# A minibinder for methylated-DNA--[protein]-cysteine S-methyltransferase

The target was methylated-DNA--[protein]-cysteine S-methyltransferase from Alphaproteobacteria.

Target sequence: MQTGHYTIVETAIGACGLAWMGERITRFRLPEHDRAVTERRLQSRTGADAPSEPSPAIARTISKLQRYFEGERIAFDEAEIALPRVSEFFERVYAEARALPWGETATYGEIARRAGVADGAQAVGQAMGSNPLPIIIPCHRVLAAGAKLGGFSAYGGVVTKQKLLAMEGVHFDGGQPSLPGL

Starting binder sequence: MRRILRRARRLGFDELQMRLVRRAYREARRVLRRGGSRSDLMDVIIEIHSSGQWDEDLFEILKAIVEELLS

This is the structural model for those sequences.
């Protein structure tokens, strides 16, 4: 049984969770209603029963995550990650999503085309839903064509794609991104 | 559906997440009854998942709903 590591990351939006194995990040969790739930889910995913002290490399990523949630323009393309076993297509989709800069978006169909599959928009949506590393793999920047982000805010208090995009300066007037998020 | 709800409770889903699970079941079942394909059901759960905070575990539960309805 493989044991990973985890820690709770205190950020401006609340207590996030980070998991890793060796020097590679395996999971990131946005804040939950109850910190104990975040810890339980990370324990289940890693097999660890207590948090670990991060190595210097993991600590640098933690610092970048904290600065990102303070509103700084941060790139995560240099973070070392380890994905669970996924298809080659999902790997390409995650790579294309990681290439999206801070404050820019793409549709599922655009990502699918870049990943080499013309009618792959739904499969991109599935990859985004299965993403173990939100923010680092910026699924919030990948949108369904014509998606209305107003529904995201209807759940109040939770971190949503709309909130994350607003932090990056991307705002929606009638279902389209309208402002650069610098 | 009882197994799906039990699994969600074991994962510690809050009331909002449980409502999303129940909504996904209702909406996917309705689409299936109107002749919807697996693809149509997947669109339902992707949209519902996108309406809240992103959560990998929630999406796994929503996919399990689709598989149950199609079994």
């Amino acid at each position: 049984m493989q044991t990973g590591h985890y820690t709770i990351v205190e950020t401006a939006i609340g207590a996030c969770g980070l998991a890793w194995m060796g020097e590679r990040i395996t999971r990131f969790r946005l804040p939950e209603h109850d910190r104990a739930v975040t810890e339980r889910r990370l324990q289940s995913r890693t097999g660890a029963d207590a948090p670990s002290e991060p190595s210097p490399a993991i600590a640098r990523t933690i610092s970048k995550l904290q600065r990102y949630f303070e509103g700084e323009r941060i790139a995560f393309d240099e973070a070392e990650i380890a994905l669970p076993r996924v298809s080659e297509f999902f790997e390409r989709v995650y790579a294309e999503a990681r290439a999206l800069p801070w404050g820019e978006t793409a549709t599922y169909g655009e990502i699918a085309r870049r990943a080499g599959v013309a009618d792959g928009a739904q499969a991109v949506g599935q990859a985004m839903g299965s993403n173990p590393l939100p923010i680092i793999i910026p699924c919030h920047r990948v949108l369904a064509a014509g998606a209305k982000l107003g529904g995201f805010s209807a759940y109040g208090g939770v971190v949503t794609k709309q909130k994350l995009l607003a932090m990056e300066g991307v705002h929606f007037d009638g279902g389209q991104p309208s402002l650069p998020g610098l | 559906m009882r197994r799906i709800l039990r699994r969600a409770r074991r994962l510690g889903f809050d009331e909002l997440q449980m409502r999303l699970v129940r909504r996904a079941y209702r909406e996917a079942r309705r689409v299936l009854r109107r002749g919807g394909s697996r693809s149509d059901l997947m669109d339902v759960i992707i949209e519902i998942h996108s309406s809240g905070q992103w959560d990998e575990d929630l999406f796994e539960i929503l996919k399990a709903i689709v598989e149950e309805l199609l079994s």

All structures and binding outcomes here were computed, and none was measured.

## L11F/F59V

Introducing L11F/F59V into the starting binder, the initial baseline, sharply lowered its predicted affinity. Binder L11 had made a backbone hydrogen bond to target R41, while F59, in binder helix 4, had rested against target Q126 and G129. The variant could not be placed reliably on the target. A short valine may have failed to cover the flat surface that a glycine leaves on a helix, although this pair alone could not assign the blame.

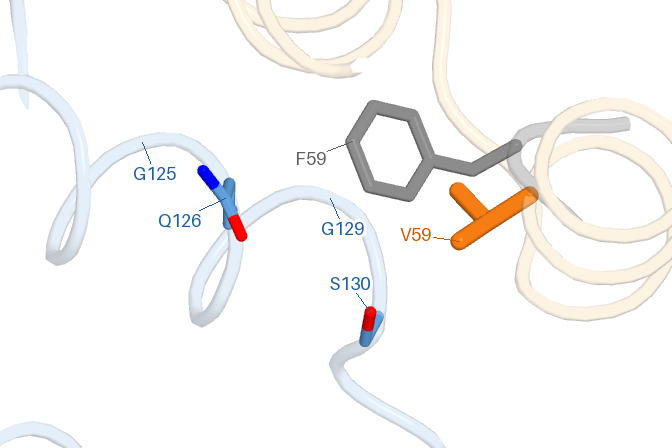
F59V beside target G125, Q126, G129 and S130, with the old side chain gray, the new one orange and target residues blue. Only one of the repeated predictions is pictured each time, with dashes for its possible hydrogen bonds; the text counts only contacts that most of the models share.

## S51Q/Q53E

The S51Q/Q53E variant was predicted to be about as good a binder as the baseline and was not kept. In binder helix 3, Q51 lay against target F152, which serine had only grazed. In the following loop, Q53 had hydrogen-bonded to the backbone of target P31 and V159 and touched V158 and V159, whereas E53 met only target G157. A gain and a loss may have cancelled.

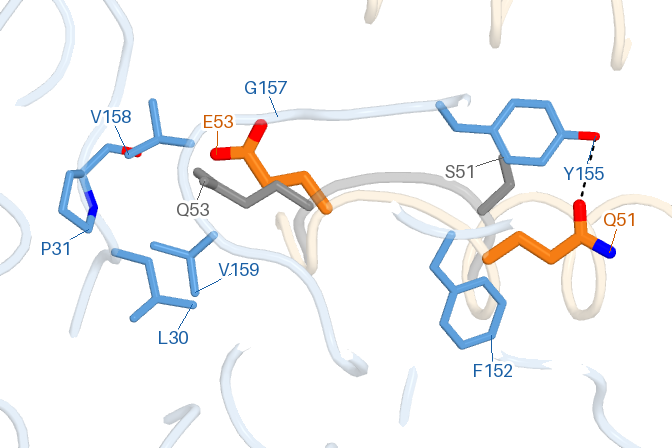
S51Q and Q53E with target P31, F152, G157, V158 and V159.

## L11F

L11F alone was essentially binding-neutral in the prediction, and the baseline stood. The hydrogen bond from this helix 1 position to target R41 survived, as suits a bond made through the backbone. This pointed to F59V as the likely cause of the earlier large loss.

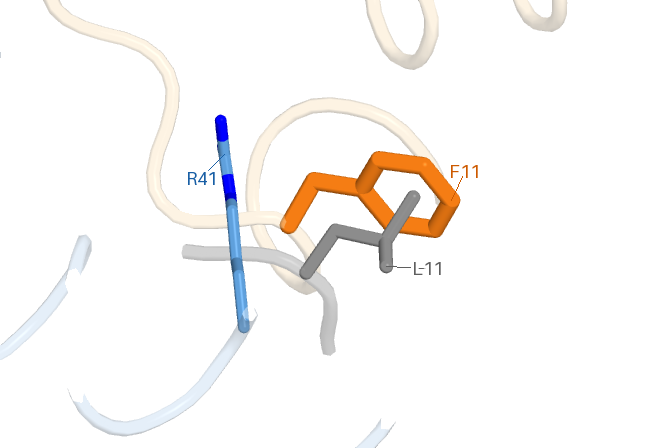
L11F beside target R41.

## D55T/F59I

Computed binding strength for the D55T/F59I variant was far lower than for the baseline. Binder D55, in the loop before helix 4, had formed salt bridges with target R29 and R41, which neutral threonine cannot make. Isoleucine again put a branched aliphatic group in place of the ring of binder F59. No dependable complex emerged, and either mutation could have been responsible.

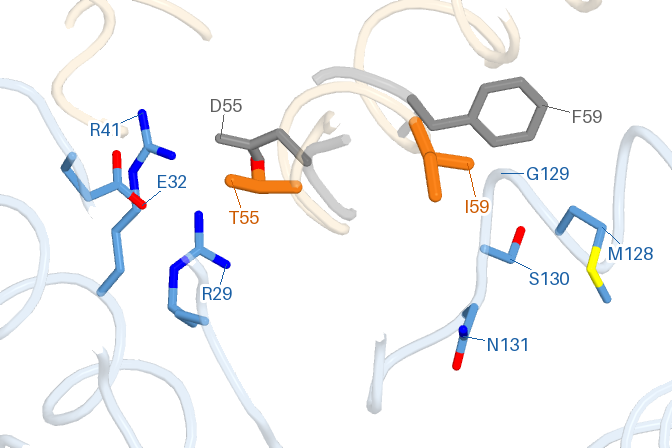
D55T and F59I, overlaid on the baseline pose, with target R29, E32, R41, G129 and S130.

## S50T/E56Q/D57E

The computed reading on S50T/E56Q/D57E was a probable large loss of affinity. Binder position 50 only skimmed the target with either side chain. At the start of helix 4, binder E56 gave up salt bridges to target R27 and R45 for a hydrogen bond to R27. Binder E57 kept the bridge to target R45 and leaned on R41, but lacked the aspartate's bridge to R29. Weaker charge pairing with this arginine cluster was a plausible cause.

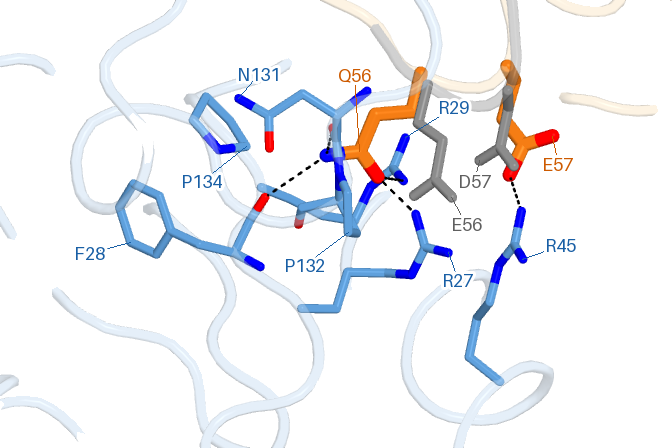
E56Q and D57E with target R27, R29, R45 and P132.

## L20I/E56K/E60R

Given L20I/E56K/E60R, the binder was expected to bind far worse than the baseline. Binder L20 and E60 had held no consistent contacts, whereas E56 had paired with target R27 and R45. Turning acids into bases near these arginines probably introduced repulsion, but the variant's placement was too uncertain to show it.

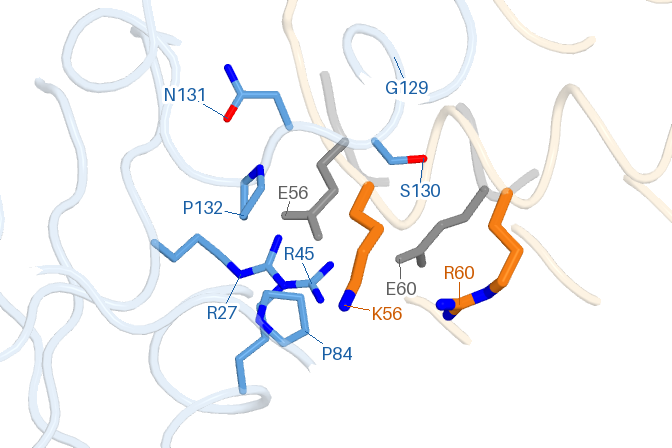
E56K and E60R with target R27, R45, S130 and P132.

## L16F/S51Q/Q53P

Introducing L16F/S51Q/Q53P raised the predicted affinity, and this variant became the baseline. In binder helix 2, L16 had touched target Y155, and the larger F16 also reached F152 and V158, a nonpolar patch suited to an aromatic ring. Binder Q51 met target F152 and hydrogen-bonded to the backbone of K148. Binder P53 surrendered the glutamine's hydrogen bonds, though it may have stiffened the loop.

Elsewhere, binder S50 gained a backbone hydrogen bond to target K161, and contacts around target R41 were rearranged. No single mutation could be credited, and S51Q had already appeared in a neutral variant.

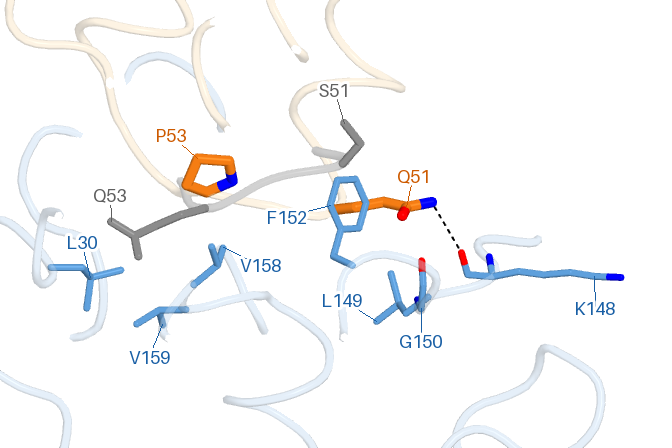
S51Q and Q53P with target K148, F152, V158 and V159.

## D14A/L20F/D55H

The D14A/L20F/D55H variant was modelled as a far worse binder than the new baseline. In that baseline, binder D14 lay against target H33, binder L20 against target F152, and binder D55 paired with target R29. The variant had no trustworthy bound arrangement. Removing D55 had again accompanied a large loss, suggesting that its charge was useful despite the nearby target E32, though the other mutations may have contributed.

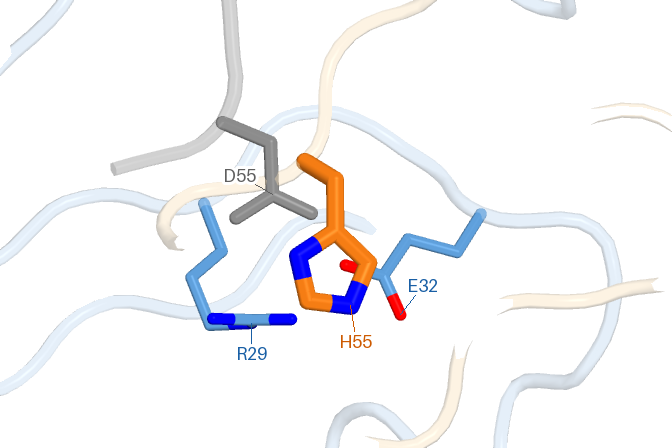
D55H with target R29 and E32.

## R10M

R10M was roughly neutral for predicted binding and was not adopted. Binder R10, in helix 1, had only brushed target R40, and methionine found no lasting partner. The position appeared to lie at the margin of the interface.

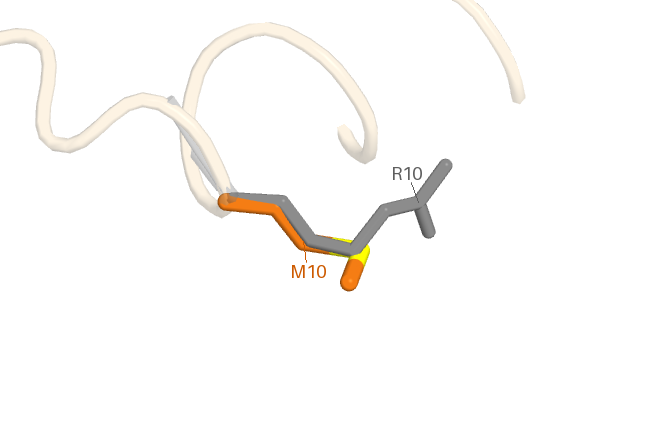
R10M, with no target residue close enough to be drawn.

## H49W

Modelled binding strength for the H49W variant was lower than for the baseline. In binder helix 3, tryptophan kept the histidine's contact with target G129 and added M128. Binder P53 and D55 also gained contacts, but packing was lost between binder I46 and target Q122 and between binder L11 and target R41. The bulkier ring may have shifted the binder's seating, although the contacts gave no clear explanation.

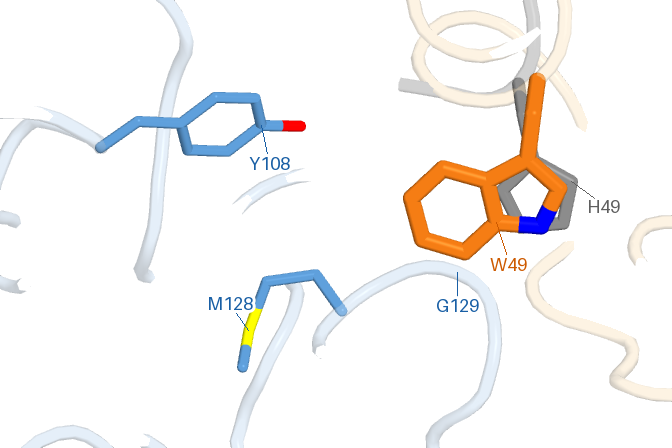
H49W with target Y108, M128 and G129.

## E56Y

The prediction for E56Y read as a probable loss of affinity. Tyrosine preserved the glutamate's packing against target R27, S130 and P132, but the salt bridges to R27 and R45 disappeared. This single mutation gave the cleanest evidence that negative charge mattered at binder position 56.

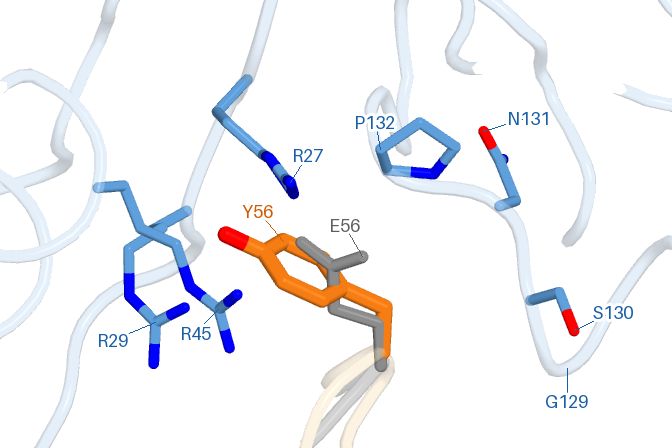
E56Y with target R27, R45, S130 and P132.

## W54Q

Given W54Q, the binder was expected to bind better, and the mutation joined the baseline. By this stage, W54 in the binder loop lay among target L30, C139, H140, T160, K161 and L164. Of that packing, glutamine kept only K161, but its backbone hydrogen-bonded to the backbone of target V159. Binder H49 also engaged target M128, and binder P53 settled against target V158, while binder L11 and S50 lost contacts. Tryptophan may have been too bulky for the loop to sit comfortably.

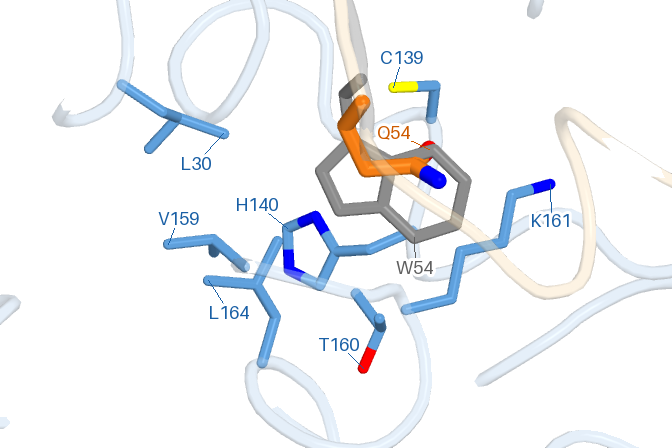
W54Q with target L30, C139, V159, K161 and L164.

## F16W/D55N/E56Q

Introducing F16W/D55N/E56Q greatly lowered the predicted affinity relative to the baseline. Binder W16 touched the same target residues as F16 had. The amides at binder positions 55 and 56, however, lost the salt bridges to target R27, R29 and R41, and binder D57 lost its bridge to target R45 and sat near the like-charged E32. New hydrogen bonds from binder Q56 to the backbone of target F28, N131 and P132 apparently could not replace the charge pairing.

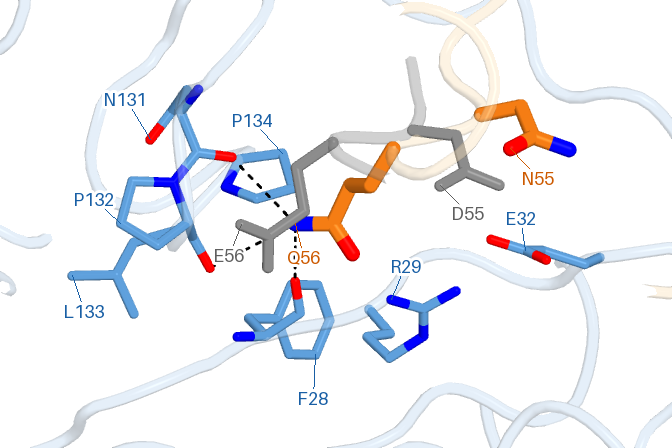
D55N and E56Q with target F28, R29, E32, N131 and P132.

## Q17F/L20Y

The Q17F/L20Y variant was computed to bind about as well as the baseline and was set aside. In binder helix 2, F17 reached target V158, and Y20 lay against target F152 as leucine had. Binder F16 and R23 gained contacts, but binder H49 let go of target M128, and binder D57 no longer leaned on target R41. Extra aromatic surface seemed to bring no net benefit.

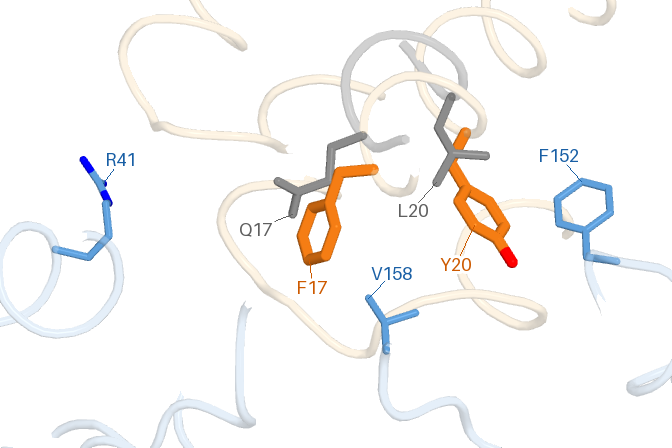
Q17F and L20Y with target R41, F152 and V158.

## Q17S/Q54P

Q17S/Q54P was a predicted gain for binding, and both mutations were carried forward. Binder Q17 had scarcely reached target R41, and S17 had no persistent partner. Binder P54 gave up the backbone hydrogen bond to target V159 and nestled against target L30, P134, C139 and L164. Binder E56 and F59 also met target S130, while binder H49 lost target M128. A compact, rigid ring plausibly suited this nonpolar pocket better than bulky tryptophan or polar glutamine, though Q54P was never tested alone.

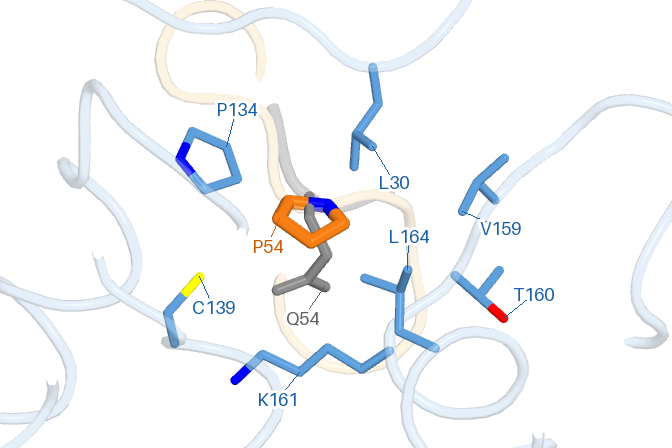
Q54P with target L30, P134, C139, V159 and L164.

## L16F/Q17S/S51Q/Q53P/W54P

This last baseline was the best design overall and was predicted to bind far better than the starting binder.

Final binder sequence: MRRILRRARRLGFDEFSMRLVRRAYREARRVLRRGGSRSDLMDVIIEIHSQGPPDEDLFEILKAIVEELLS

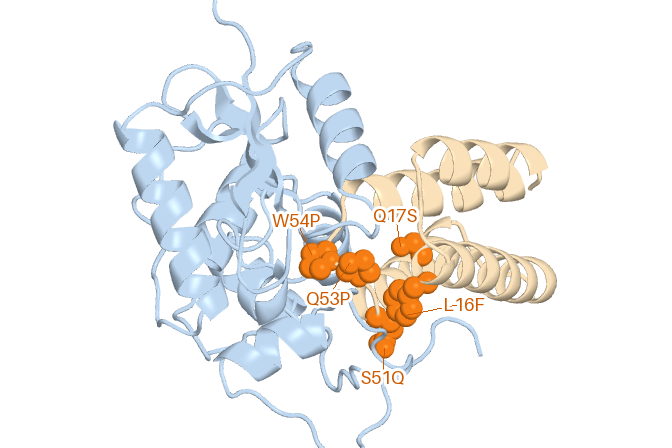
The whole final complex, with the target pale blue, the binder pale orange and the side chains that differ from the start shown as orange spheres.

## What the target asked of a binder

The predictions favored acidic side chains at binder positions 55 to 57, facing target R27, R29, R41 and R45. Every variant that removed a charge there fared worse, although only position 56 was tested alone. They also appeared to favor an aromatic ring at binder position 59, lying across target Q126, G129 and S130. Along binder helix 3, histidine was preferred to tryptophan at 49, while S39, M42, D43 and I46 made contacts around target Q122 and Q126 but were never varied.

The best predicted combination set binder F16 on target F152, Y155 and V158, and offered binder Q51 to the backbone of target K148, G150 and G151. It placed prolines at binder positions 53 and 54, the latter in the pocket beside target L30 and C139.

The predictions argued against neutralizing or reversing the acidic stretch, against tryptophan at binder position 49 or 54, and probably against valine or isoleucine at 59. Added bulk at binder position 11, or at 17 and 20 together, made little difference. Matched charge and well-fitted side chains were favored over sheer extent of contact.